A glutamate, its acidic side chain projecting from a helix, marked one end of the site studied here on bacterial cytidine deaminase. The binder was a nanobody of 112 residues. All structures and binding effects below were predicted by computation, and none was measured.

The target sequence was: MTDADLYAEALSAAEGAYAPYSNYRVGAVVVAEDGRRFTGANVENAAYPSTLCAEAVAIGSAVAAGARVIDTVAVACLDDDSCMPCGNCRQMMVEFEVKRVVAGAGPGAVRSIPFEEVLPDSFGPDHL

The starting nanobody was: EVQLVESGGGLVQAGGSLRLSCVASGIDIDNKVMAWYRQPPGNERDWVATIYKDLLLYADSVKGRFTVSRDNAKNTLYLQMNSLEPEDTATYYCWDYRNRIWGQGTLVTVSS

Here is the predicted structure of the unmutated complex.
Amino acid sequence: MTDADLYAEALSAAEGAYAPYSNYRVGAVVVAEDGRRFTGANVENAAYPSTLCAEAVAIGSAVAAGARVIDTVAVACLDDDSCMPCGNCRQMMVEFEVKRVVAGAGPGAVRSIPFEEVLPDSFGPDHL
Amino acid sequence: EVQLVESGGGLVQAGGSLRLSCVASGIDIDNKVMAWYRQPPGNERDWVATIYKDLLLYADSVKGRFTVSRDNAKNTLYLQMNSLEPEDTATYYCWDYRNRIWGQGTLVTVSS
């Protein structure tokens, strides 16, 4: 299992996106601490605040299956080789102790980013 | 019913070349995320290459030596393998991520 394999799986998950308003299709793969993989794709809504990002769908599936700690989130966009999680999805990753994000790094390239570099100085459960 | 049929495997000397084909039926591979994997003897399947439109991704071990391509008119995925090494010996599979379908595989043996 490699980061490029995770990225390719996220890319394929994006094929299932519902993105009629932006035409920006995003897929995600979540790897739980126990090694199980869960996929998601964005689900847009005409009321934009009701839109679900791909990472949220994948995280939701993992949590519903009993996961509480997520090792890796891979994110890929069908139309952009450098997309990153939105701020809301980064905050969701804090809640489940995500360790790293896998994303595109340009044509044909994949990178792994420690989560503390994705959302530094985050607000989490230990601030409550 | 979705089927993937690989062909083009065989015995080749190190430094040689082979071209693998994967003919798809029951799906249209145009605008699909398709991949090649390989399973070395006694090991798990390893990712080799992925293609989506003009996006090409390669495992580090094959970059510069292998090229993935497709012919949409023939609904066929290709893997051009150059500068083959004994560690490239494996059964090669094409993979459809969406339908999660493997082909039967085609054996490539690289002799030293």

Residues were numbered sequentially along each chain, without an antibody numbering scheme. The site comprised a helical face running from target Ala4 to Glu15, together with nearby residues such as Arg25 and Leu78. Each step made one or two swaps in the binder and was compared with the running best, initially the starting design.

Step 1 put histidine in place of Thr50, a CDR2 residue that rested against target Ala8. The predicted consequence was much weaker binding. The variant could not be placed reliably on the target, perhaps because a ring was too bulky so near the helix.

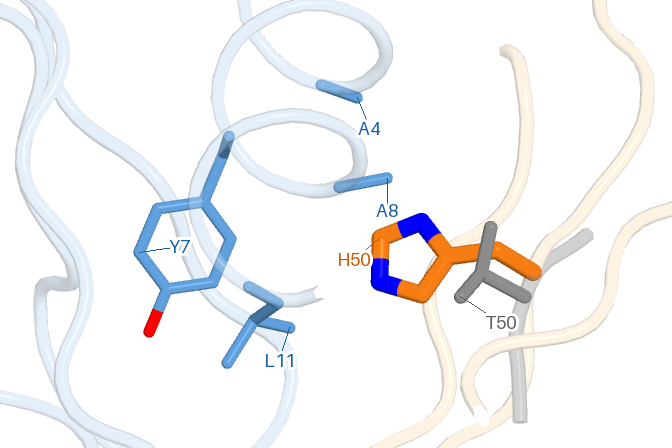
Histidine in place of Thr50 near target Ala8 and Leu11, with the old side chain gray, the new one orange and target residues blue. Only one of the repeated predictions is pictured each time, with dashes for its possible hydrogen bonds; the text follows the consensus of the predictions, so the two can differ.

Step 2 tried alanine in place of Val33 in CDR1. The valine touched target Leu11, Ser12 and Glu15, and its backbone hydrogen-bonded to that glutamate. Per the model, the swap probably lowered affinity. No dependable complex emerged, and losing two methyl groups may have loosened the fit.

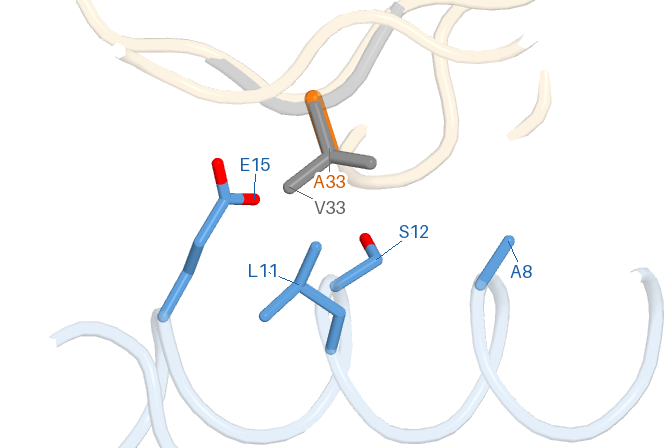
Alanine in place of Val33, laid onto the earlier design's pose, beside target Leu11, Ser12 and Glu15.

Step 3 combined phenylalanine in place of Tyr52 (CDR2) with glycine in place of Arg98 (CDR3). The tyrosine hydrogen-bonded to target Arg25 and lay against Leu78, while the arginine only grazed target Ser12, Glu15 and Gly16. The pair was predicted to be detrimental to binding. The pose was uncertain, and the missing hydroxyl, a more flexible CDR3 or both could have been responsible.

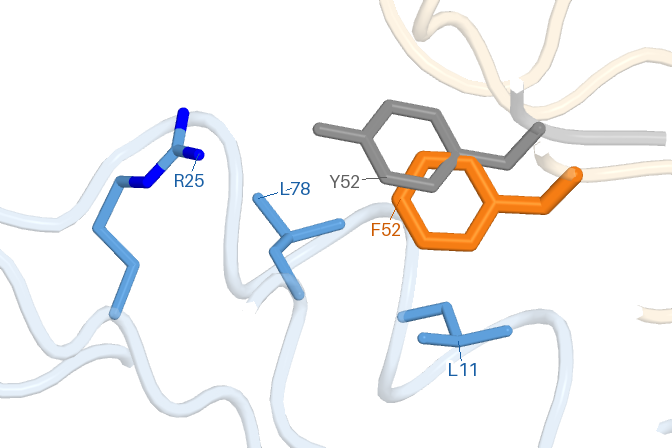
Phenylalanine in place of Tyr52, with target Arg25 and Leu78.

Step 4 placed asparagine in place of Lys32, a CDR1 residue that merely brushed target Glu15. Introducing it was expected to lower binding sharply. No reliable pose resulted. So faint a contact did not explain the loss, although a positive charge near the glutamate may have helped.

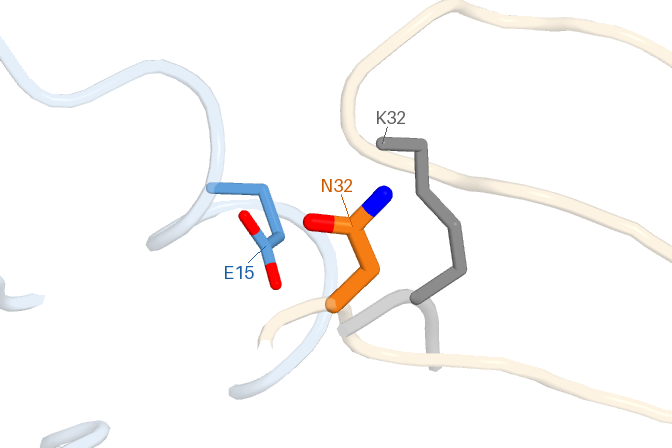
Asparagine in place of Lys32, near target Glu15.

Step 5 paired valine in place of Tyr52, the partner of target Arg25 and Leu78, with lysine in place of Arg100, which formed a salt bridge from CDR3 to target Glu9. Predicted binding worsened, and the arrangement of the complex was left unresolved. Valine lacked tyrosine's reach and lysine offered fewer hydrogen bonds than arginine, but their effects could not be separated.

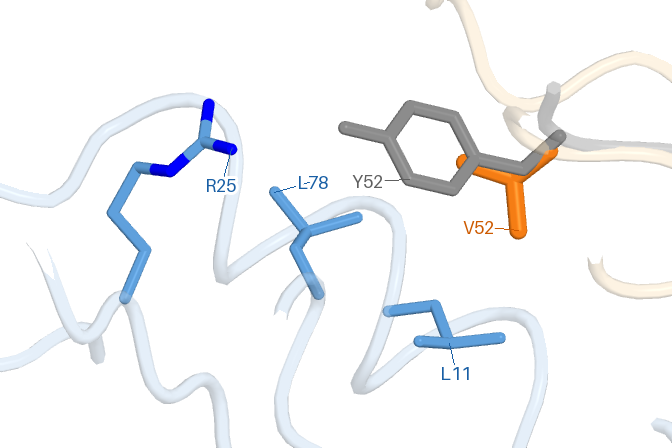
Valine in place of Tyr52, with target Leu11, Arg25 and Leu78.

Step 6 put proline in place of Tyr97 in CDR3. The tyrosine hydrogen-bonded to target Asp5 and covered Ala8, Glu9 and Ser12. According to the model, the swap probably boosted affinity, and this variant became the running best.

Proline touched only target Ser12, but its surroundings shifted. Binder Trp47 and Leu57 met target Ala8, and binder Arg98 settled against target Glu15. Binder Tyr37 lost its hydrogen bond to target Asp5, binder Thr50 eased away from target Ala8, and binder Lys53 no longer sat near the like charge of target Arg25. A smaller, rigid residue may have let the nanobody seat itself better.

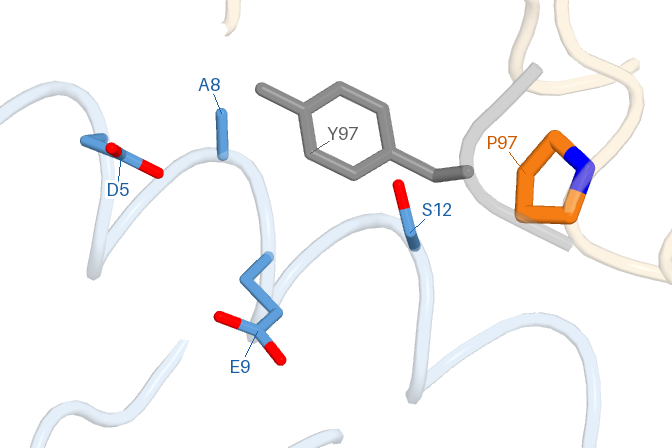
Proline in place of Tyr97, facing target Asp5, Ala8, Glu9 and Ser12.

Step 7 combined serine in place of Tyr52, still engaged with target Arg25 and Leu78, and asparagine in place of Tyr58, a CDR2 residue that skimmed target Ala4. Together they were predicted to harm binding. Asparagine kept that faint contact, while serine scarcely reached target Leu78 and made no bond to Arg25. Its hydroxyl probably sat on too short a side chain, though neither swap was isolated.

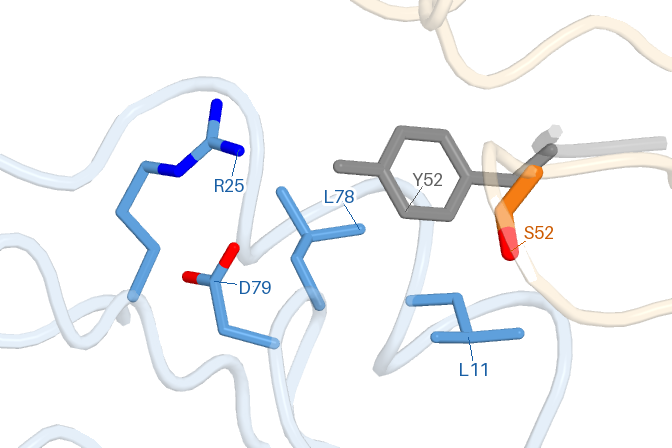
Serine in place of Tyr52, with target Arg25, Leu78 and Asp79.

Step 8 joined phenylalanine in place of Thr50, now only lightly touching target Ala8 and Leu11, with asparagine in place of Arg98. The arginine lay against target Glu15 and hydrogen-bonded to its backbone. Introducing both was expected to reduce binding greatly. The model found no convincing pose. Crowding at position 50 would have agreed with step 1, but the lost arginine could also have mattered.

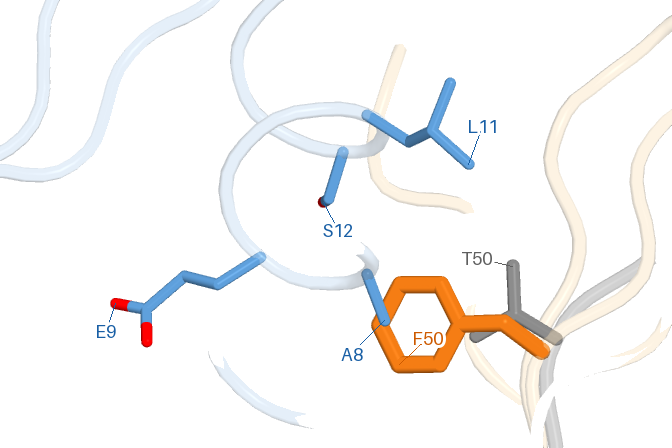
Phenylalanine in place of Thr50, near target Ala8, Leu11 and Ser12.

Step 9 tested isoleucine in place of Arg98 alone, changing the residue that bonded to the backbone of target Glu15. Computed binding worsened greatly. Isoleucine still touched the glutamate but made no hydrogen bond, suggesting that nonpolar contact was insufficient here.

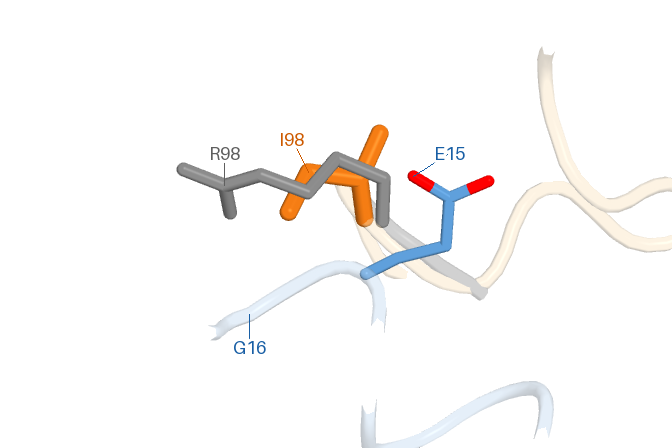
Isoleucine in place of Arg98, beside target Glu15 and Gly16.

Step 10 combined phenylalanine in place of Leu57, which lay in CDR2 against target Tyr7, Ala8 and Gly108, with tyrosine in place of Arg98, the partner of target Glu15. Per the model, affinity probably fell steeply. No trustworthy complex was obtained, and either ring might have fitted poorly.

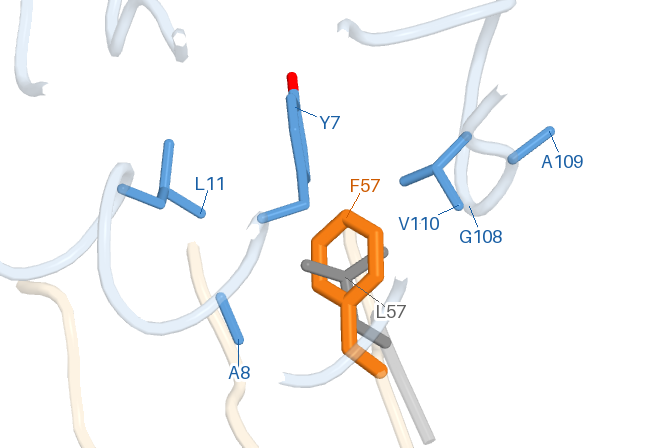
Phenylalanine in place of Leu57, near target Tyr7, Ala8 and Gly108.

Step 11 tried histidine in place of Arg98, again at the contact with target Glu15. The swap was predicted to be roughly neutral for binding, and the running best was unchanged. Histidine preserved the packing and the bond to the glutamate's backbone, and added another hydrogen bond to that residue, while binder Leu57 lost touch with target Gly108. A well-placed hydrogen-bond donor thus seemed able to stand in for arginine.

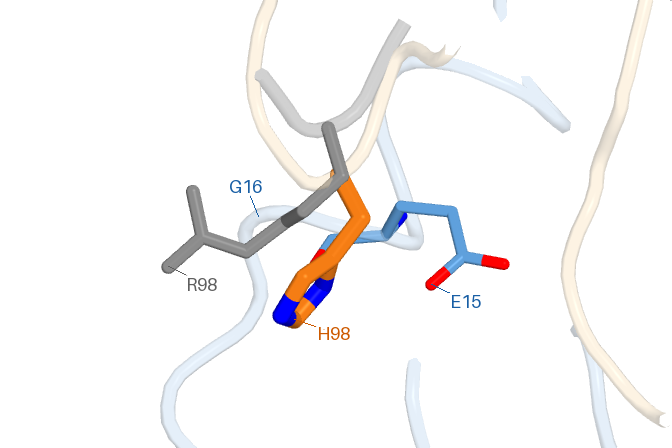
Histidine in place of Arg98, beside target Glu15 and Gly16.

Step 12 revisited alanine in place of Val33, now with Pro97 present. The valine touched target Glu15 and bonded to it through its own backbone. The swap was expected to lower binding. Alanine retained both contacts, but binder Arg98 traded its bond to the glutamate's backbone for a salt bridge and came near the positive target Arg25. Valine's bulk may have helped hold this region in position.

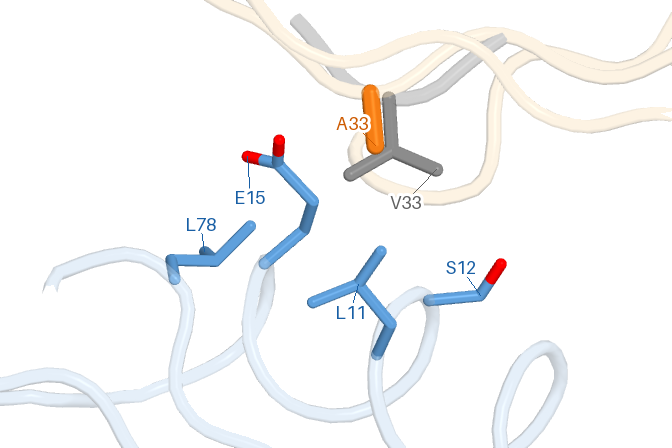
Alanine in place of Val33, with target Leu11, Ser12 and Glu15.

Step 13 made a single swap, threonine in place of Tyr52, at the contact with target Arg25 and Leu78. Predicted binding became much weaker, and the pose was uncertain. With the earlier variants, this suggested that the position needed both a long aromatic side chain and its hydroxyl.

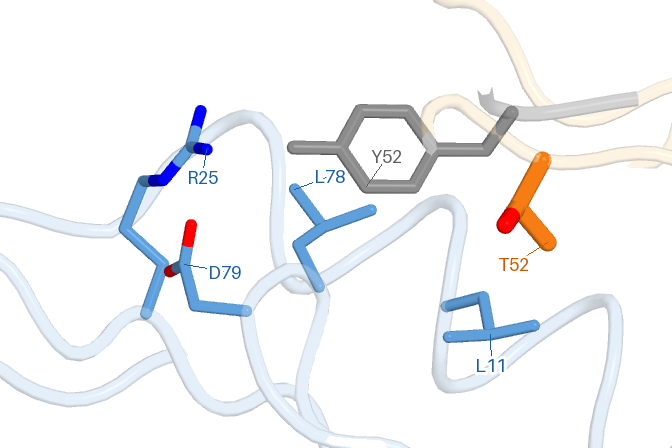
Threonine in place of Tyr52, with target Arg25, Leu78 and Asp79.

Step 14 put methionine in place of Leu57, which touched target Tyr7, Ala8 and Gly108. In the model, this probably raised affinity, and the variant became the running best. Methionine lay against target Ala4 and Tyr7, and binder Tyr52 gained a hydrogen bond to target Asp79. A flexible, unbranched chain may have followed the helix surface more easily.

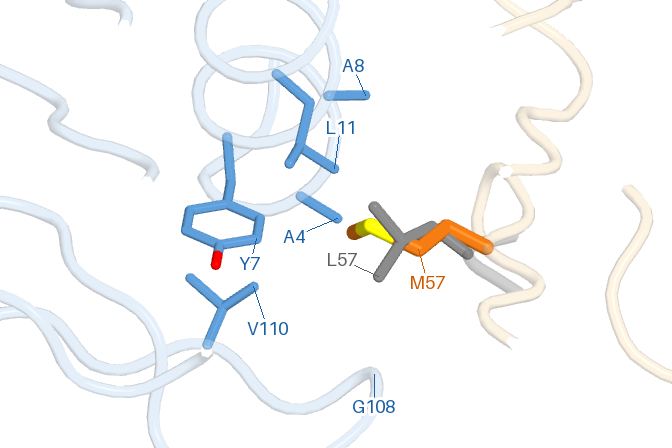
Methionine in place of Leu57, near target Ala4, Tyr7 and Ala8.

Step 15 combined arginine in place of Leu56 with alanine in place of Tyr58, both CDR2 positions then without lasting target contact. The pair was predicted to benefit binding and was carried into the running best. Neither new residue engaged the target, but binder Tyr52 packed against target Asp79 and released Arg25. The effect was presumably indirect, perhaps through loop shape, and could not be credited to either swap alone.

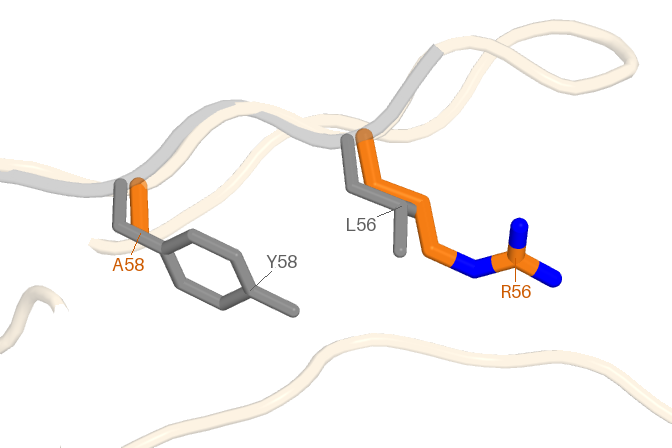
Arginine in place of Leu56 and alanine in place of Tyr58, with no target residue close enough to be drawn.

Step 16 put leucine in place of Met57, which rested on target Ala4 and Tyr7. Introducing it was expected to lower binding. Leucine touched target Tyr7 and Ala8 instead. Binder Tyr52 left target Asp79 to bond with the backbone of Leu78, and binder Lys53 lost a salt bridge to the same aspartate. This supported the inference that methionine helped position CDR2 against the target loop.

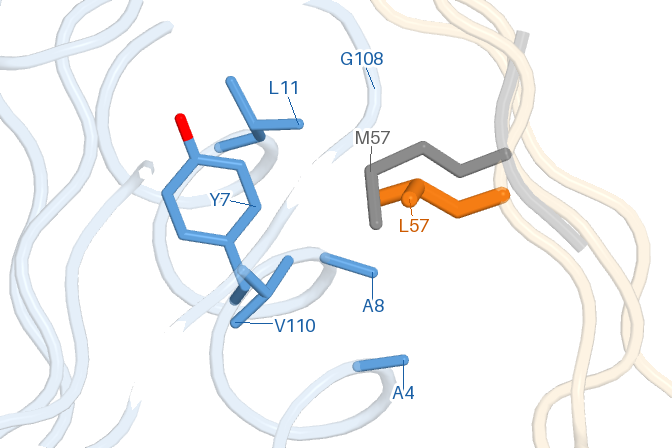
Leucine in place of Met57, near target Ala4, Tyr7 and Ala8.

The overall best came from step 15 and carried Arg56, Met57, Ala58 and Pro97. It had a confidently modelled interface and was predicted to bind far better than the starting design.

Its sequence was: EVQLVESGGGLVQAGGSLRLSCVASGIDIDNKVMAWYRQPPGNERDWVATIYKDLRMAADSVKGRFTVSRDNAKNTLYLQMNSLEPEDTATYYCWDPRNRIWGQGTLVTVSS

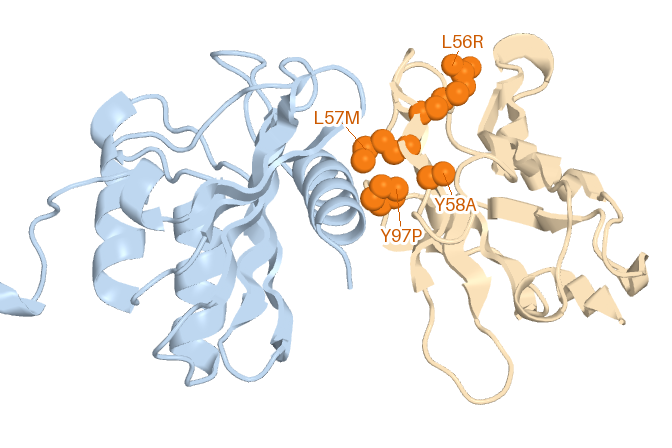
The whole final complex, with the target pale blue, the binder pale orange and the side chains that differ from the start as orange spheres.

For this target, the predictions favored nonpolar cover along the helix, with polar contacts at its edges. Binder Trp47 covered target Ala4, Asp5 and Ala8, flexible Met57 met target Ala4 and Tyr7, Leu55 and Val33 met target Leu11, and compact Pro97 met target Ser12. Target Glu15 was best served by hydrogen bonds from the backbone of binder Val33 and from arginine or histidine at position 98. At the target's Leu78 and Asp79 loop, the favored partners were binder Tyr52, for packing and a hydrogen bond, and the positive Lys53.

The predictions argued against shrinking binder Val33 or Tyr52, putting asparagine at position 32, or placing a purely nonpolar side chain at 98. Rings at position 50 also looked unfavorable, as, less certainly, did one at 57.